Client: My target is a saposin B-type domain-containing protein from Percomorphaceae: MLTDAEAITFCTLCLFIIKKLESLLPKNMTEDAIKKVMGEVCNLMPEHYKDQCDDFINKYGVEIVEFLLSSAAPHTICTLLHLCLFNEQPVPGLSLLLYS

The starting antibody Fv, numbered sequentially along each chain, is: VH: EVKLVESGGGLVKPGGSLKLSCTASGILYIDYAQSWVRQIPEKRLEWVASIFMFENEKYPDSVKGRFTISRDNVRNILYLQMSSLRSEDTALYYCARPYRKEYWGQGTLVTVSS VL: DIVMTQAAFSNPVTLGTSASISCRSTKSIFDLLYLPRLYWYLQKPGQSPQLLIYQADTKKSGVPDRFSSSGSGTDFTLRISRVEAEDVGVYYCAQRLPDPYTFGGGTKLEIK

This is the structural model for those sequences.
């Protein structure tokens, strides 16, 4: 095998990122606080997914900030981004089953 | 080990076109962002193009509309199609896999001269 | 666009002593999504650039412990303790945002 990266679905990646963001966000969610946490969230991903996380945040980060400022429930954001279907079950993974 | 090798550079007249290639071994391009960065000798580095895992592309205004990044995920080759070349585009062109496991090739020289 | 500014030359240093290389951005990197996105590169003579530090303060695997980076906002510093002859080259800072991705002009490390 020439690659060390494990493939991850866009839905599952989104759900991981949203869970990590929720754990880092302060009670008073300001735009500045959310942006700061967005800059650090990918450091919490498993090593094999950190670069994929960076790509994801580059593409969707602004929209995620907007949804969080509008008080969207975290689990709905990935559906709002059209990455998960109607409360789609994540691909089996350690932390995603505990998300709900 | 990861190895990136650029090719396709050469001498071209202003207004001309050139297609650069970057081959990779030890890594698959499909899972990672990839970039082209150029350097005029003894001058600063300038980012030229990126393609990301979602196949979206980004360019600085200096090359937008003239340069196109693409890749062939089956052959594991990154491309840079350059058109409407100007003397200001003369540089050593590197391909790079950016981010935390960053790798750079050795570069291929493009000379735009009349 | 964000401009990254570096002095072209470091203060000359004696082998085995410390060197500092400064980088300043025109806009706070913390005001940007995905902060911090500051990177440090070394380009040795005749070679392509190599990444030393990413995300402002994290050393890439294999980079010696004598390299470190600090700073916040718009001002960043790369420090090299116990400078060795192999450290000669041009040091670039860079920031990578969704768009654009910009480099400083480079700082040449000088040894006396």
């Amino acid at each position: 095998m020439l690659t060390d990266a494990e493939a991850i679905t866009f839905c599952t990646l989104c759900l991981f990122i949203i869970k990590k963001l929720e754990s880092l966000l302060p009670k008073n969610m300001t735009e500045d606080a959310i942006k700061k946490v967005m800059g650090e969230v990918c450091n919490l991903m498993p090593e094999h997914y950190k670069d994929q996380c960076d790509d994801f945040i580059n593409k969707y980060g602004v929209e995620i900030v907007e949804f969080l400022l509008s008080s969207a429930a975290p689990h709905t954001i990935c559906t709002l981004l059209h990455l998960c279907l109607f409360n789609e079950q994540p691909v089996p993974g350690l932390s995603l089953l505990l998300y709900s | 080990e990861v190895k990136l090798v650029e090719s396709g550079g050469g001498l071209v007249k202003p207004g001309g076109s050139l297609k650069l290639s970057c081959t990779a071994s030890g890594i698959l391009y499909i899972d990672y962002a990839q970039s082209w960065v150029r350097q005029i000798p003894e001058k600063r580095l300038e980012w030229v193009a990126s393609i990301f895992m979602f196949e979206n592309e980004k360019y600085p205004d200096s090359v937008k509309g003239r340069f196109t990044i693409s890749r062939d995920n089956v052959r594991n080759i990154l491309y840079l199609q350059m058109s409407s070349l100007r003397s200001e585009d003369t540089a050593l062109y590197y391909c790079a896999r950016p981010y935390r496991k960053e790798y750079w090739g050795q570069g291929t020289l493009v000379t735009v001269s009349s | 666009d964000i401009v990254m500014t570096q002095a072209a030359f470091s203060n000359p240093v004696t082998l085995g002593t410390s060197a500092s290389i400064s980088c300043r951005s025109t806009k706070s990197i913390f005001d940007l999504l995905y902060l911090p996105r500051l990177y440090w590169y070394l380009q040795k003579p005749g070679q392509s650039p190599q990444l030393l530090i990413y995300q402002a303060d994290t050393k890439k695997s294999g980079v010696p412990d004598r390299f470190s980076s600090s700073g916040s906002g718009t001002d960043f510093t790369l420090r090299i303790s116990r400078v060795e002859a192999e450290d000669v080259g041009v040091y670039y800072c860079a920031q990578r945002l969704p768009d654009p991705y910009t480099f400083g002009g480079g700082t040449k490390l000088e040894i006396k």

What is the site like?

Consultant: It is largely helical. Target Asp51, Asp54 and Asp55 form an acidic patch facing CDR-H3, while CDR-H2 reaches target Phe10, Leu13 and Phe56. All structures and binding effects here are computed, not measured.

Client: The first round is light Y34G, in CDR-L1, where the tyrosine rests against target Gly61. What happens?

Consultant: It scores below the start. No reliable pose emerges, so the ring may help seat the loop.

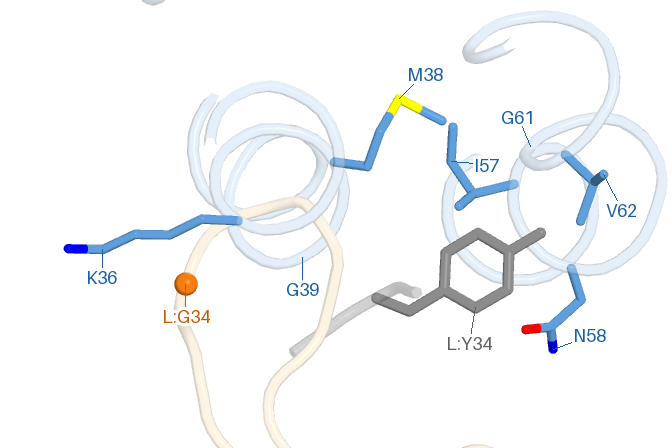
Light Y34G overlaid on the earlier pose, with the old side chain gray, the new orange, and target residues including Gly61 blue. Each close-up shows one of several predicted models, with close polar atoms joined by dashes; the description keeps to bonds found in a majority of the models.

Client: And heavy Y99N? This CDR-H3 tyrosine lies across the acidic patch and hydrogen-bonds to target Asp55.

Consultant: It scores level with the start, which stays. Asparagine touches only target Asp51, which heavy Tyr32 stops contacting. The losses apparently cost little.

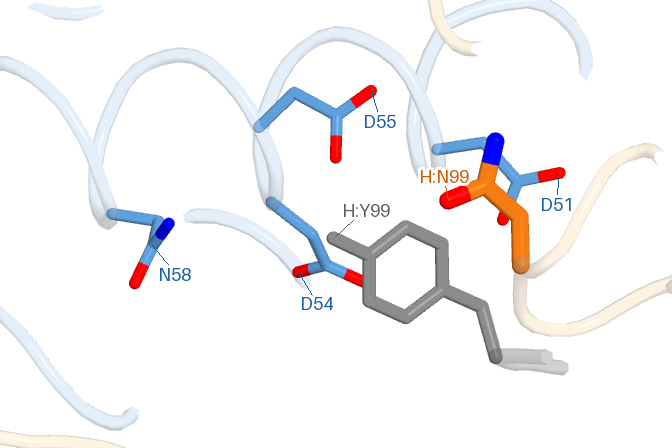
Heavy Y99N beside target Asp51, Asp54 and Asp55.

Client: What about heavy I27Y, at a CDR-H1 position without lasting target contact?

Consultant: The modelled interface improves greatly, making this the running best. Tyr27 has no stable contact either, but heavy Asp31 gains a backbone hydrogen bond to target Gln52, heavy Tyr32 also meets Gln52, and heavy Arg100 reaches target Cys42. The tyrosine may act by shaping its loop.

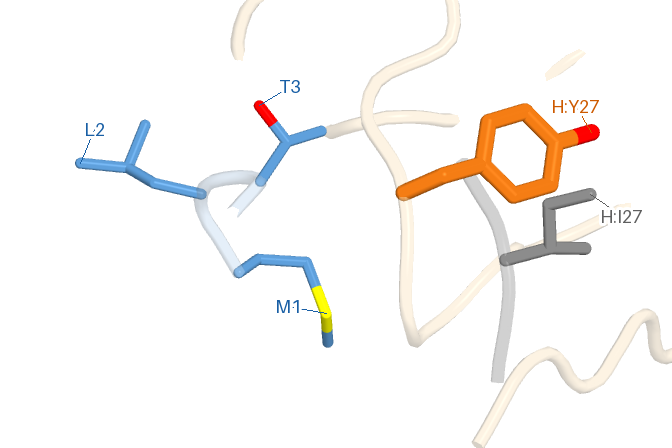
Heavy I27Y with target Met1, Leu2 and Thr3.

Client: Suppose heavy Y99R replaces the tyrosine over the acidic patch?

Consultant: That is expected to reduce affinity. Arginine forms a salt bridge with target Asp55 and touches Asp51, but not Asp54. Since asparagine is tolerated, the trouble may be accommodating a long, charged side chain near heavy Arg97 and Arg100.

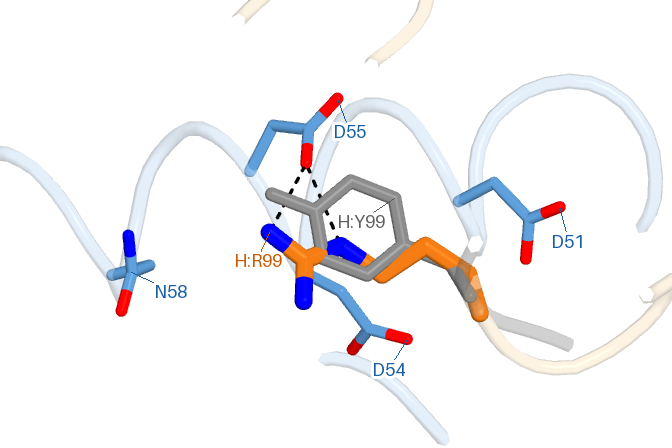
Heavy Y99R facing target Asp51, Asp54 and Asp55.

Client: How does light L33F fare? The CDR-L1 leucine only grazes target Lys35.

Consultant: It is expected to enhance affinity and is carried forward. The ring meets target Lys35, Met38, Ile57, Gly61 and Val62, probably filling a largely nonpolar surface that leucine misses. Heavy Met53 also gains contact with target Phe10, and light Tyr34 with target Lys36.

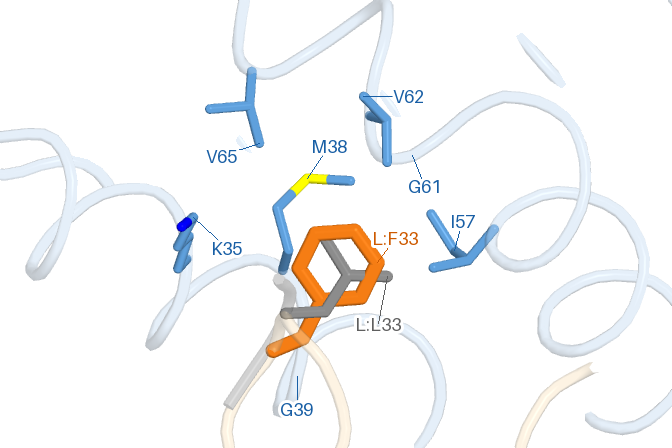
Light L33F among target Lys35, Met38, Ile57 and Val62.

Client: Next door, light Leu32 brushes target Lys35 and Val62. What does L32Y do?

Consultant: Predicted affinity is about unchanged, so leucine stays. Tyrosine lies against target Lys35, Val62 and Val65, but extra contact brings no evident benefit.

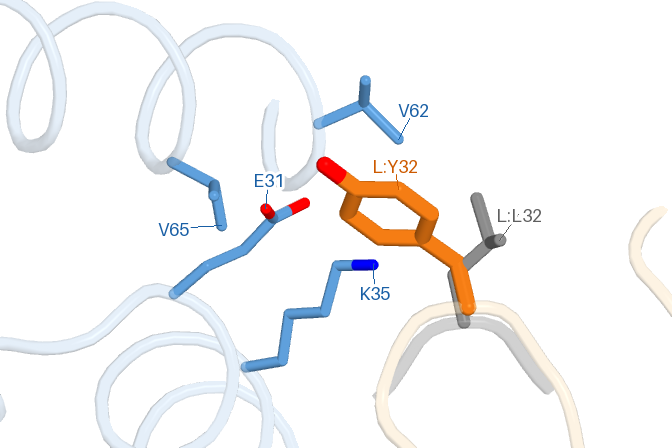
Light L32Y near target Lys35, Val62 and Val65.

Client: And heavy Y27I, reverting a tyrosine that has no steady target partner?

Consultant: The modelled interface deteriorates. Isoleucine has no partner either, heavy Asp31 loses its bond to target Gln52, and heavy Tyr99 leaves target Asp54. This supports an indirect role for Tyr27.

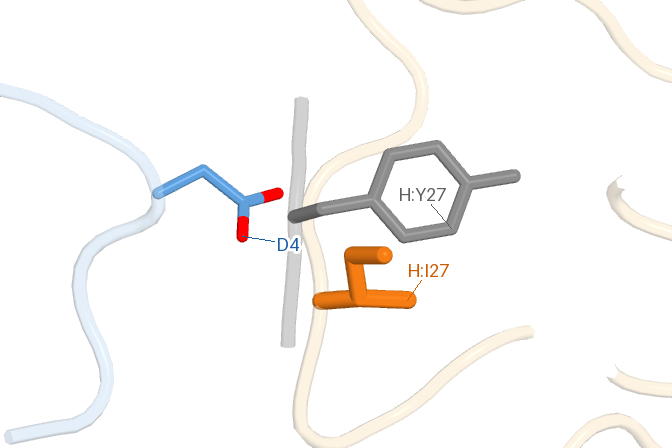
Heavy Y27I with target Asp4.

Client: What of heavy D31P, where the aspartate's backbone bonds to target Gln52?

Consultant: It scores far below the running best. Proline only skims Gln52, and heavy Tyr32 and Arg97 lose target Asp51, although heavy Ile30 gains target Gln52 and heavy Met53 gains target Leu13. Proline restricts the backbone and lacks an amide hydrogen, so it may distort CDR-H1.

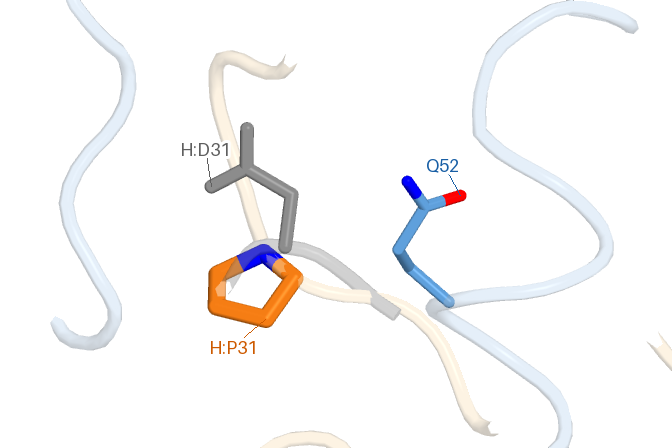
Heavy D31P beside target Gln52.

Client: This round combines heavy L28I, D31N and A33R in CDR-H1. Leu28 has no lasting contact, Asp31 bonds to target Gln52, and Ala33 grazes target Asp55. The result?

Consultant: The variant is expected to be a much weaker binder. Ile28 touches target Leu2, Asn31 bonds to target Ile8's backbone, and Arg33 pairs with target Asp55. Meanwhile heavy Met53 loses its packing and backbone bond to Asp55, and heavy Arg97 its salt bridge to target Asp51. New contacts may displace more valuable ones, but this round cannot apportion blame.

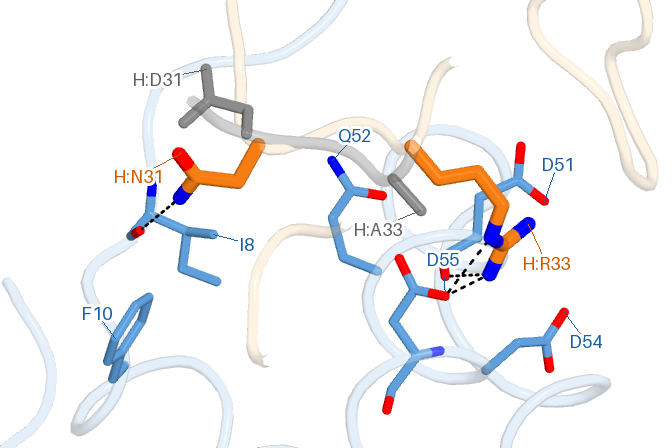
Heavy D31N and A33R with target Ile8, Gln52 and Asp55.

Client: What about heavy L28I alone, at that noncontacting leucine?

Consultant: It scores below the running best. Isoleucine brushes target Ala5, while heavy Asp31 loses its bond to target Gln52 and heavy Met53 leaves target Phe10. Branching nearer the backbone may shift the loop.

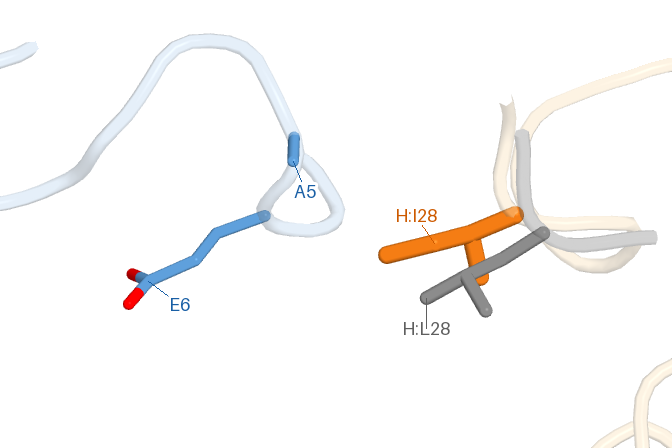
Heavy L28I near target Ala5 and Glu6.

Client: How about heavy R97Q, Y99F and R100Y together? Arg97 pairs with target Asp51, and Tyr99 bonds to target Asp55. Arg100 pairs with target Asp54, bonds to Asn43 and Asp51, and touches Cys42 and the like-charged Lys50.

Consultant: The modelled interface deteriorates sharply. The pose is too uncertain to assign contacts. Removing positive charges from the acidic patch is a plausible cause, though no change is isolated.

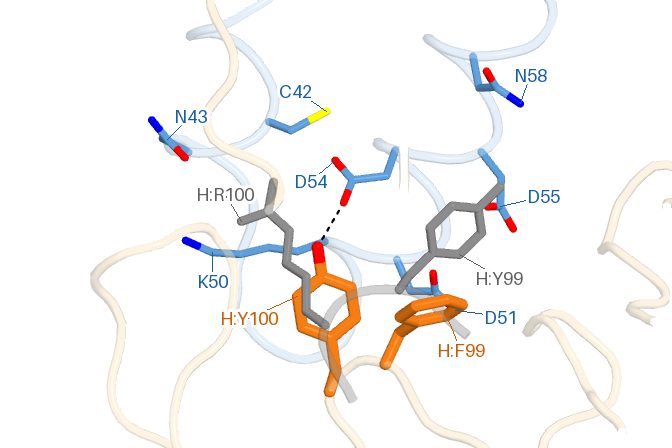
Heavy R100Y and Y99F with target Asn43, Asp51, Asp54 and Asp55.

Client: And heavy F52S, P98R and K101F? In CDR-H2, Phe52 rests on target Asp55. In CDR-H3, Pro98 skims target Asp51, while Lys101 touches target Glu47 and makes a backbone bond to Asp51.

Consultant: Together they are expected to reduce affinity greatly. No dependable pose results. Lost packing or an altered CDR-H3 shape could be responsible, but the effects cannot be separated.

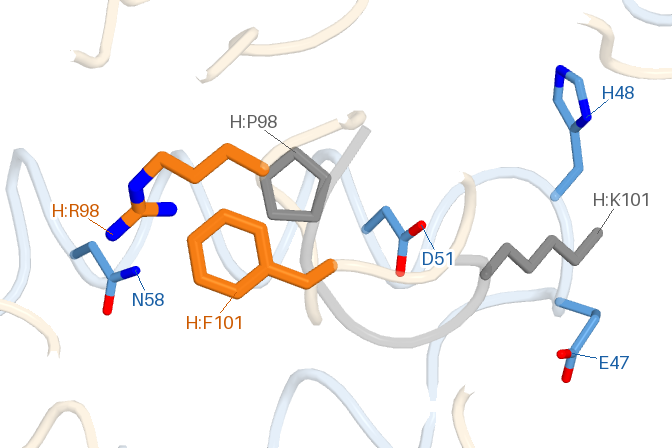
Heavy P98R and K101F overlaid on the earlier pose, near target Glu47, His48 and Asp51.

Client: What does heavy A33R do by itself, where alanine just reaches target Asp55?

Consultant: This is expected to be a weaker binder. Arginine makes a salt bridge to Asp55, yet heavy Asp31 loses its bond to target Gln52. The added bulk probably disturbs CDR-H1 despite the matching charge.

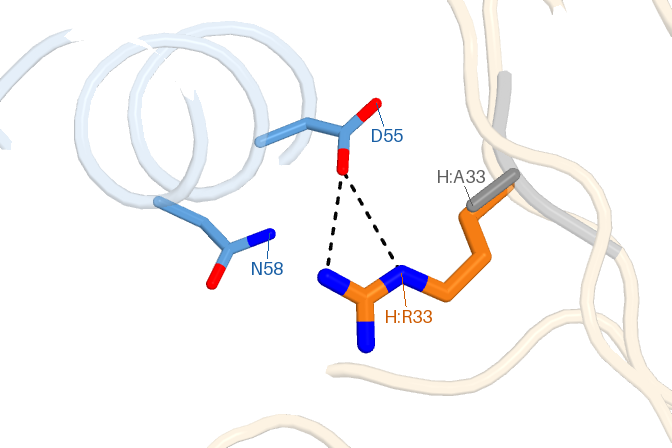
Heavy A33R beside target Asp55 and Asn58.

Client: Consider light L32Y, L35V and D99N. Leu32 brushes target Lys35 and Val62, Leu35 sits on target Gly39, and Asp99 in CDR-L3 has no stable contact. How do they fare?

Consultant: The combination scores above the running best and replaces it. Tyr32 meets target Lys35, Val62 and Val65, Val35 keeps target Gly39, and Asn99 still lacks a steady partner. L32Y alone is neutral, so the other changes probably contribute, with or without its help. Removing a negative charge opposite an acidic site might help, but the contacts don't settle it.

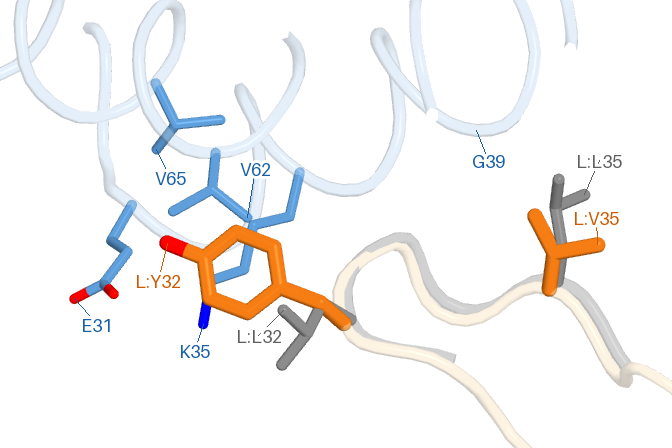
Light L32Y and L35V with target Lys35, Gly39, Val62 and Val65.

Client: And heavy N56Q, where the CDR-H2 asparagine grazes target Lys59?

Consultant: It scores about the same and is not kept. The longer glutamine lies against Lys59, apparently adding little.

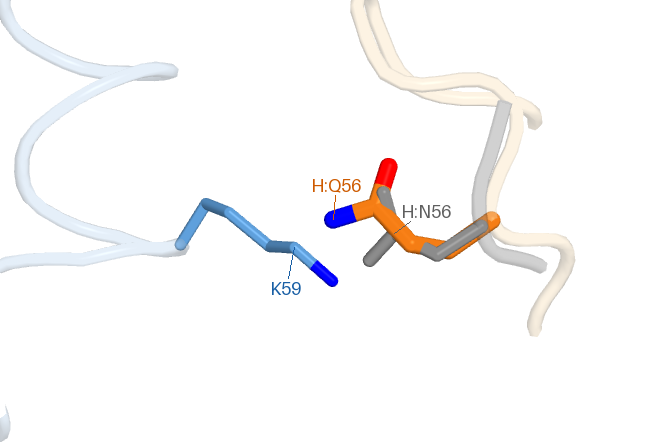
Heavy N56Q beside target Lys59.

Client: Which design comes out best overall?

Consultant: The one carrying heavy I27Y and light L32Y, L33F, L35V and D99N. Its interface is confidently modelled, and it is expected to be a much stronger binder than the start: VH: EVKLVESGGGLVKPGGSLKLSCTASGYLYIDYAQSWVRQIPEKRLEWVASIFMFENEKYPDSVKGRFTISRDNVRNILYLQMSSLRSEDTALYYCARPYRKEYWGQGTLVTVSS VL: DIVMTQAAFSNPVTLGTSASISCRSTKSIFDYFYVPRLYWYLQKPGQSPQLLIYQADTKKSGVPDRFSSSGSGTDFTLRISRVEAEDVGVYYCAQRLPNPYTFGGGTKLEIK

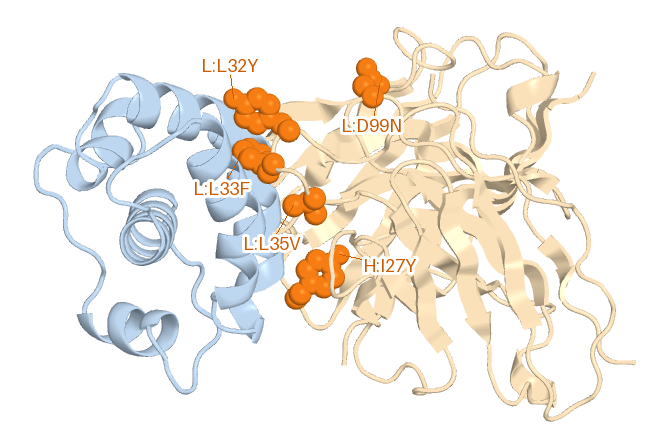
The final complex, with the target pale blue, the binder pale orange and side chains differing from the start as orange spheres.

Client: So what does this target want from a binder?

Consultant: The predictions favor arginines at heavy 97 and 100, paired with target Asp51 and Asp54. Heavy Phe52, Met53 and Phe54 supply nonpolar packing around target Asp55, Phe10 and Phe56, though none of these positions is tested alone. In CDR-H1, the favored residues are heavy Tyr27, Leu28, Asp31 and a small Ala33, which seem to preserve the backbone bond to target Gln52. The light chain does best with aromatic rings at 33 and 34, along with Tyr32, Val35 and Asn99 as a set.

The predictions argue against glycine at light 34, proline at heavy 31, isoleucine at heavy 27 or 28, and extra arginines at heavy 33 or 99. Even on this acidic surface, a new salt bridge can cost more than it gains.